# Residue replacements in a nanobody against a bacterial DUF982 protein

The target was a bacterial DUF982 domain-containing protein: MDRLQFEVPVRIAPAPGLPVEEIYSVEQALDFLQNWPARRQGKIHEAAFNACFGATVDVVKTEDACRAFMTFCRVSGLLAKDMMVPGKRGGEARGLRI

The starting nanobody, numbered sequentially along its chain, was: EVQLVESGGGLVQAGGSLRLFCAASGFTSDFIYSAWLRQAPGKRREWVALIASSGFISYADSVKDRFTISRDNAKNTVSLQMNSLKPEDTAIYFCARRTSFGRTLWGQGTQVTVSS

All structures and effects on binding described here were predicted by computer, and none was measured in a laboratory.

Mutant 1. The replacement p.Ser58Lys changed a CDR2 serine that hydrogen-bonded to target Glu46 and Asn50. Binding was predicted to be far weaker than for the parent sequence (the best design so far, here the starting nanobody), which was kept. No reliable pose emerged. Although lysine can pair with glutamate, its long side chain probably did not fit where serine made short polar contacts.

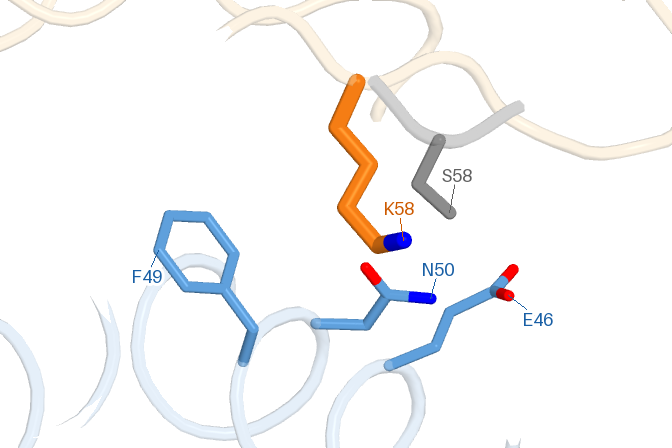
The p.Ser58Lys replacement, with the old side chain in gray, the new one in orange, and target Glu46, Phe49 and Asn50 in blue. Dashes in these pictures mark polar contacts in a single prediction; only those that persist from model to model count as bonds in the text.

Mutant 2. In p.Ser54Asn, an amide replaced a CDR2 serine that rested against target Gln34. The replacement was predicted to be tolerated, without a gain, and was not adopted. Asn54 kept the contact and added a hydrogen bond to the backbone of target Gln34, which may only have repaid the cost of taking the amide out of water.

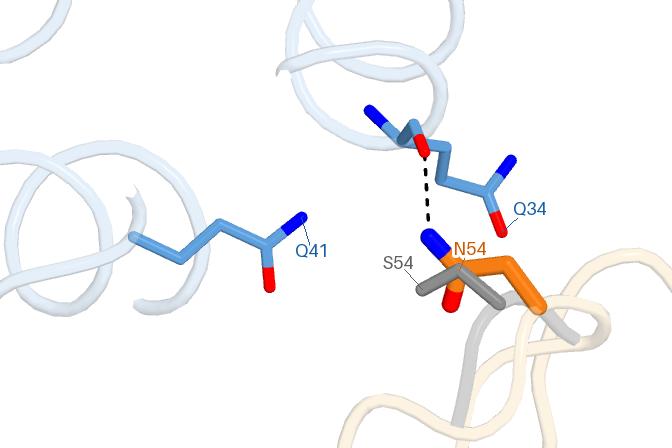
The p.Ser54Asn replacement beside target Gln34 and Gln41.

Mutant 3. With p.Ser58Gly, the nanobody gave up the hydroxyl that bonded to target Glu46 and Asn50. This was predicted to diminish binding, so serine stayed. The mutant could not be placed with confidence. Since both a longer and a shorter residue had fared poorly, serine's size and hydrogen bonds probably both mattered.

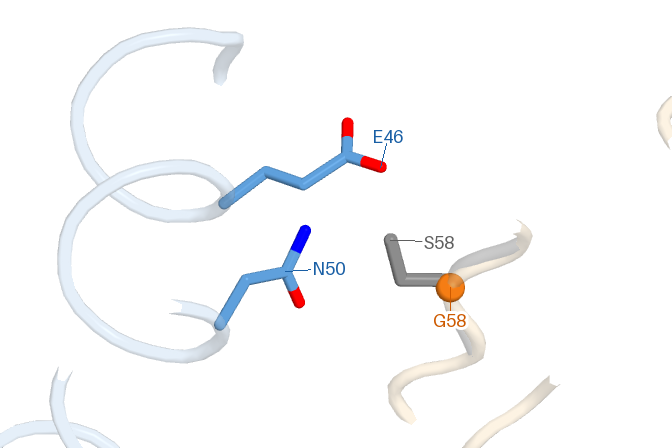
The p.Ser58Gly mutant laid onto the earlier design's pose, with target Glu46 and Asn50.

Mutant 4. The pair p.Ala52Phe + p.Tyr59Phe altered two CDR2 residues: Ala52 lay against target Phe49, and Tyr59 grazed target Glu46. It was predicted to be severely damaging and was dropped. The complex had no dependable structure. Crowding by a ring in place of alanine's methyl group was plausible, but neither replacement was tested alone.

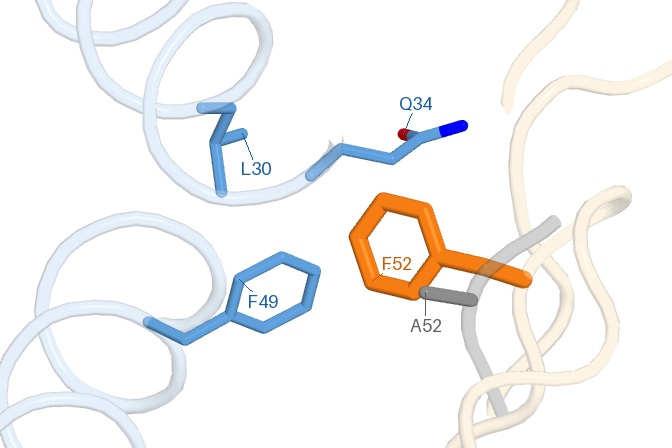
The p.Ala52Phe replacement among target Leu30, Gln34 and Phe49.

Mutant 5. In CDR3, p.Gly102Ser + p.Thr104Ile changed a glycine that brushed target Glu27 and a threonine just within reach of target Thr56 and Val57. Predicted binding was about the same, and the parent sequence stood. Ile104 settled against target Thr56, while Ser102 found no lasting partner. Nanobody Phe56 lost contact with target His45, and nanobody Arg98 with target Thr56, so gains and losses may have cancelled.

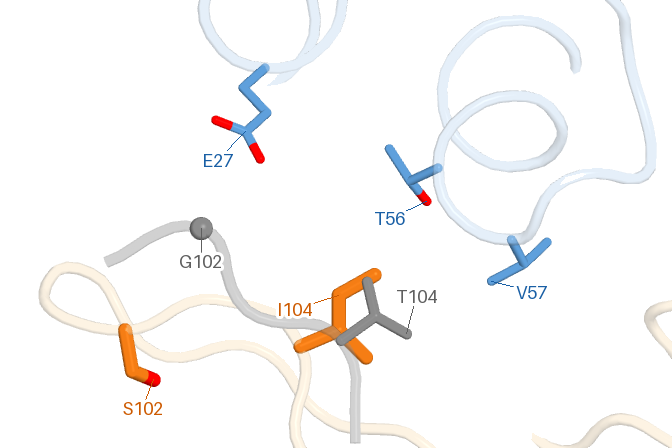
The p.Gly102Ser + p.Thr104Ile replacements with target Glu27, Thr56 and Val57.

Mutant 6. At the base of CDR3, p.Ala96Gly removed a methyl group that only skimmed target Val57. The mutant was predicted to bind more weakly and was set aside. Its pose was uncertain, and so faint a contact hardly explained the result. Glycine's flexibility may have loosened the loop.

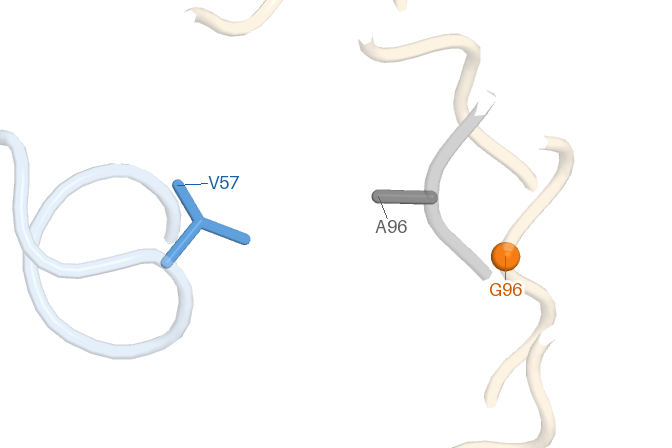
The p.Ala96Gly replacement near target Val57.

Mutant 7. Next came p.Tyr33Glu + p.Phe101Leu. Tyr33 in CDR1 leaned on target Phe53 and hydrogen-bonded to target Thr56, whereas Phe101 in CDR3 had no persistent contact. The pair was predicted to be neutral and was not kept. Glu33 touched target Phe49 and Phe53 but sat near the like charge of target Asp31, and nanobody Arg98 lost its salt bridge to target Glu27. The new packing may have offset poorer electrostatics.

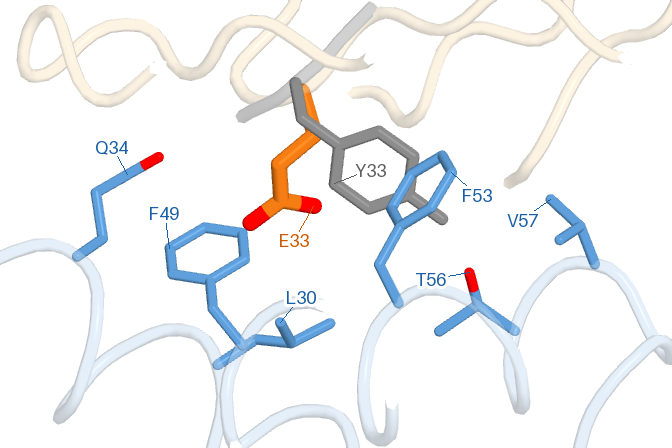
The p.Tyr33Glu replacement with target Leu30, Gln34, Phe49, Phe53, Thr56 and Val57.

Mutant 8. The replacement p.Ser54Tyr put a large aromatic residue where serine met target Gln34. Weaker binding was predicted, leaving the parent sequence in place. No convincing pose was found. Given that asparagine had been tolerated, this position probably had room for a modest polar group but not a ring.

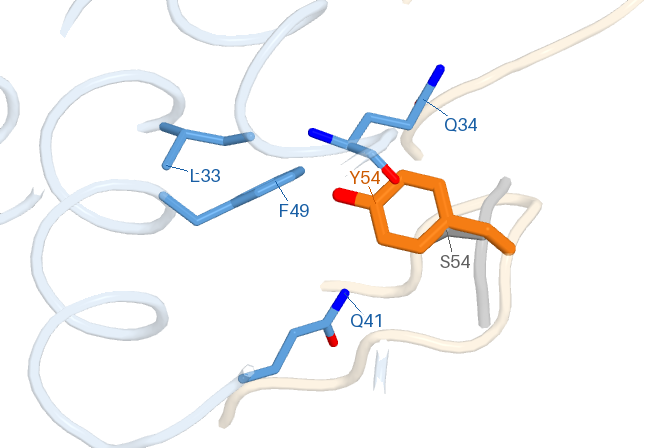
The p.Ser54Tyr mutant laid onto the earlier design's pose, with target Leu33, Gln34, Gln41 and Phe49.

Mutant 9. Here p.Tyr33Glu was made alone, again removing the tyrosine that contacted target Phe53 and Thr56. It left predicted binding essentially unchanged and was not carried forward. Glu33 lay against target Phe49 and Phe53, and nanobody Arg98 switched its salt bridge from target Glu27 to Asp31. The ring at position 33 seemed dispensable, perhaps because glutamate's methylene groups could also cover the target's phenylalanines.

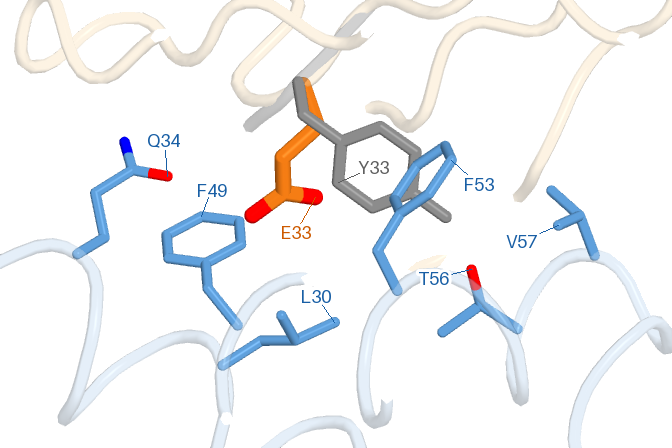
The p.Tyr33Glu replacement amid target residues including Gln34, Phe49, Phe53 and Thr56.

Mutant 10. In CDR2, p.Phe56Tyr added a hydroxyl to a ring that lay across target His45, Glu46 and Phe49. This mutant was predicted to bind more tightly and became the parent sequence. The nanobody shifted, leaving Tyr56 against only target Glu46. Nanobody Ile32 reached target Gln34, and framework Trp47 traded target Asn50 for Gly54 and Val59. Nanobody Tyr33 lost its bond to target Thr56, and nanobody Leu50 left target Phe49. The benefit probably arose from the overall repositioning, as no single contact explained it.

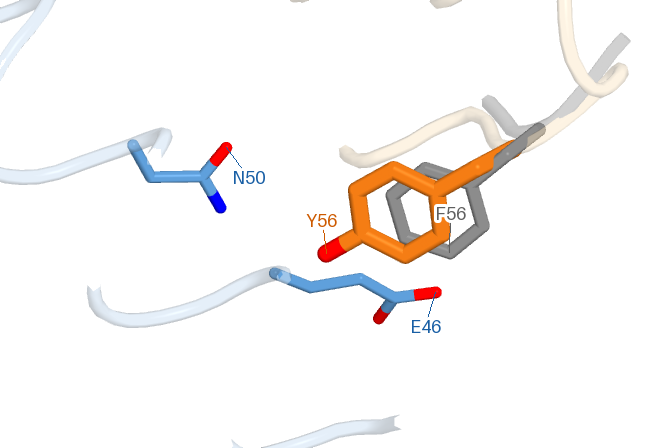
The p.Phe56Tyr replacement with target Glu46 and Asn50, the old binder laid onto the new pose.

Mutant 11. The pair p.Tyr33Gln + p.Thr104Val followed. In the shifted pose, nanobody Tyr33 touched target Phe49 and Phe53 and hydrogen-bonded to target Asn50, while nanobody Thr104 met target Phe53. The pair was predicted to boost binding greatly, and both replacements joined the parent sequence. The pose moved again: Gln33 stayed on both phenylalanines, and both it and the backbone of nanobody Ile32 hydrogen-bonded to target Gln34. Val104 only grazed target Thr56 and Val57, while nanobody Trp47 and Leu50 regained target Asn50 and Phe49, respectively. Glutamine plausibly suited this mixed surface by offering packing and an uncharged amide, though the credit could not be divided between the replacements.

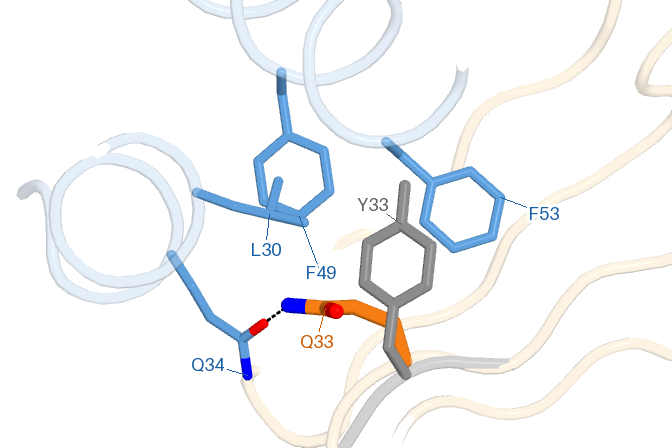
The p.Tyr33Gln replacement with target Leu30, Gln34, Phe49 and Phe53, the old binder laid onto the new pose.

Mutant 12. On its own, p.Gly102Ser changed the CDR3 glycine that lightly touched target Glu27. It was predicted to be highly damaging, so glycine remained. Ser102 made no stable contact. Nanobody Ala52 and Val104 gained packing against target Phe49 and Thr56, respectively, but nanobody Ile32 and Gln33 lost their hydrogen bonds to target Gln34. The same replacement had been tolerated within mutant 5, suggesting that the newer pose depended more on a loop shape that glycine allowed.

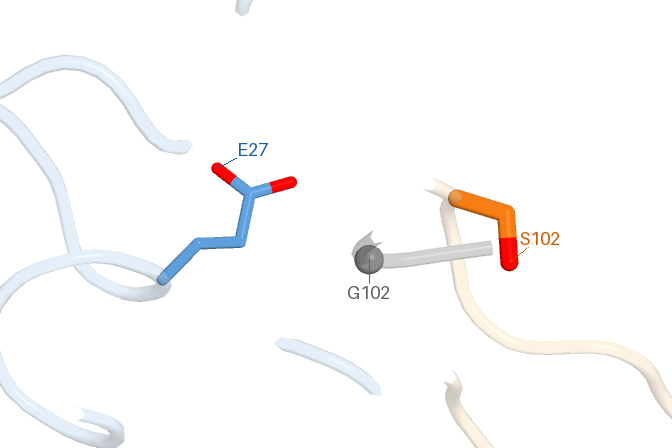
The p.Gly102Ser replacement near target Glu27.

Mutant 13. In p.Tyr56Met + p.Ala96Asp, the outgoing tyrosine contacted target His45, Glu46 and Phe49 and hydrogen-bonded to target Asn50, while the alanine brushed target Val57. Predicted binding fell sharply, and neither replacement was kept. No trustworthy pose was obtained. Losing the ring, placing a charge beside a hydrophobic valine, or both could have been responsible.

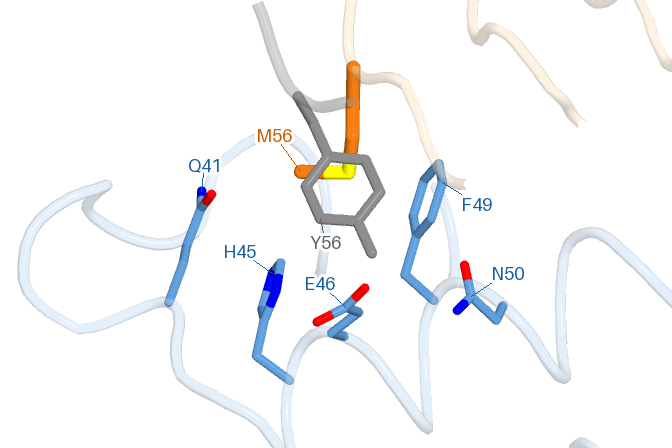
The p.Tyr56Met replacement with target Gln41, His45, Glu46, Phe49 and Asn50.

Mutant 14. The replacement p.Ser53Arg exchanged a CDR2 serine that hydrogen-bonded to target Gln34 for a long, charged residue. The mutant was predicted to bind much more weakly and was discarded. Its position on the target was unresolved, but arginine was probably too large to reproduce serine's close hydrogen bond.

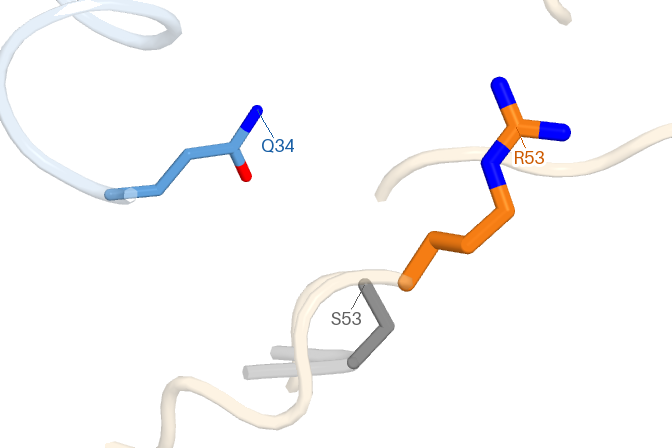
The p.Ser53Arg replacement beside target Gln34.

Mutant 15. With p.Tyr56Phe, the original residue replaced the tyrosine that lay on target His45, Glu46 and Phe49 and bonded to target Asn50. The reversal was predicted to be advantageous and entered the parent sequence. Phe56 kept the packing without the hydrogen bond, while nanobody Leu37 gained contact with target Val59 and nanobody Ser58 nestled against target Glu46. The hydroxyl's value apparently depended on context: with Gln33 and Val104 present, removing it may have let neighboring residues fit more closely.

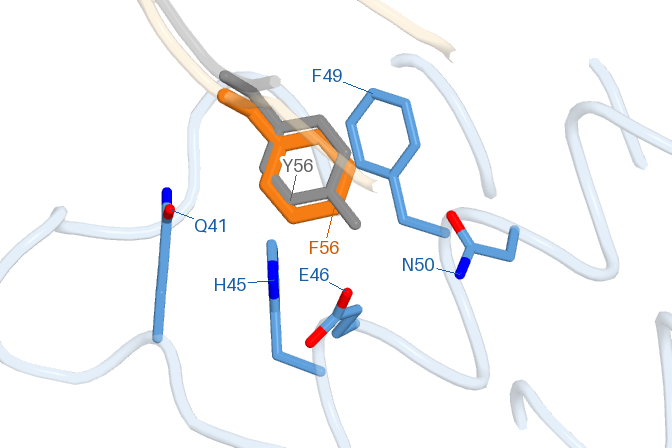
The p.Tyr56Phe replacement among target Gln41, His45, Glu46, Phe49 and Asn50.

Mutant 16. The pair p.Phe56Tyr + p.Val104Phe changed the ring covering target His45, Glu46 and Phe49 and the valine at the edge of target Thr56 and Val57. It was predicted to diminish binding substantially and was rejected. Tyr56 retained only target Phe49, while Phe104 pressed on target Phe53 and Thr56. Nanobody Arg98 gained a bond to the backbone of target Glu27, but nanobody Gln33 lost target Gln34 and Phe53, and nanobody Leu37 lost target Val59. Tyrosine alone was already less favorable in this background, and Phe104 may also have displaced Gln33.

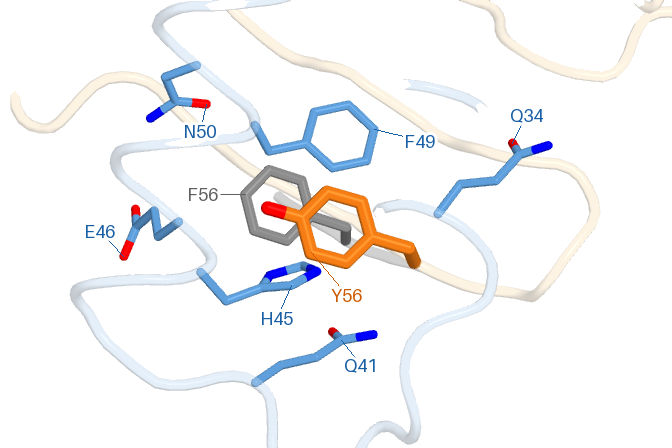
The p.Phe56Tyr replacement with target residues including His45, Glu46, Phe49 and Asn50.

Mutant 17. In CDR2, p.Tyr59Leu replaced a tyrosine in marginal contact with target Glu46. It was predicted to be tolerated, with no advantage, so the parent sequence was retained. Leu59 was just as peripheral, which probably explained why the ring was not missed.

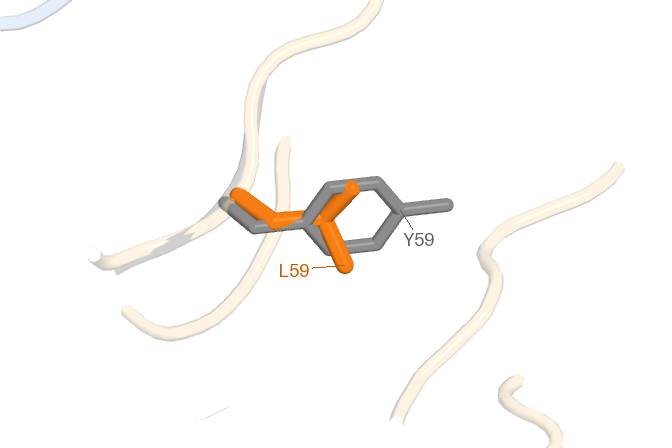
The p.Tyr59Leu replacement, with no target residue close enough to be drawn.

The best design overall was mutant 15, which differed from the start by p.Tyr33Gln + p.Thr104Val. It had a confidently modelled interface and was predicted to bind far more tightly than the starting nanobody.

Its sequence was: EVQLVESGGGLVQAGGSLRLFCAASGFTSDFIQSAWLRQAPGKRREWVALIASSGFISYADSVKDRFTISRDNAKNTVSLQMNSLKPEDTAIYFCARRTSFGRVLWGQGTQVTVSS

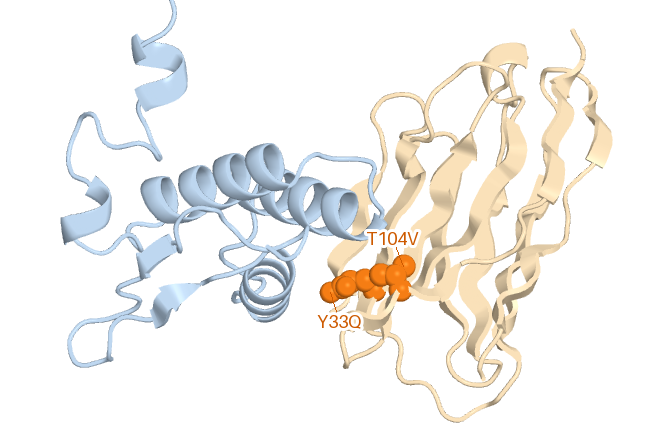
The whole final complex, with the target in pale blue, the nanobody in pale orange and the side chains that differ from the start as orange spheres.

For this target, the predictions favored a binder that covered a hydrophobic, largely helical surface and hydrogen-bonded around it. Nanobody Gln33 and Leu50 covered target Phe49 and Phe53, with nanobody Ala35 also on Phe53. An aromatic residue at nanobody position 56, preferably phenylalanine in the final background, spanned target His45, Glu46 and Phe49. Framework Leu37, Arg45 and Trp106 shared the patch at target Val57 and Val59, and framework Trp47 met target Asn50.

The favored polar contacts centered on target Gln34, held by the nanobody's Gln33, Ser53 and Ile32 backbone. Glutamine at position 33 was favored together with valine at 104. A small hydroxyl at nanobody position 58 linked target Glu46 and Asn50, and nanobody Arg98 supplied a positive charge for target Asp31.

The predictions argued against bulky residues at nanobody positions 53, 54 and 58, glycine at 58 or 96, and serine at 102 once Gln33 and Val104 were present. Phenylalanine at 52 or 104, methionine at 56 and aspartate at 96 were also suspect, although each appeared only in a double mutant.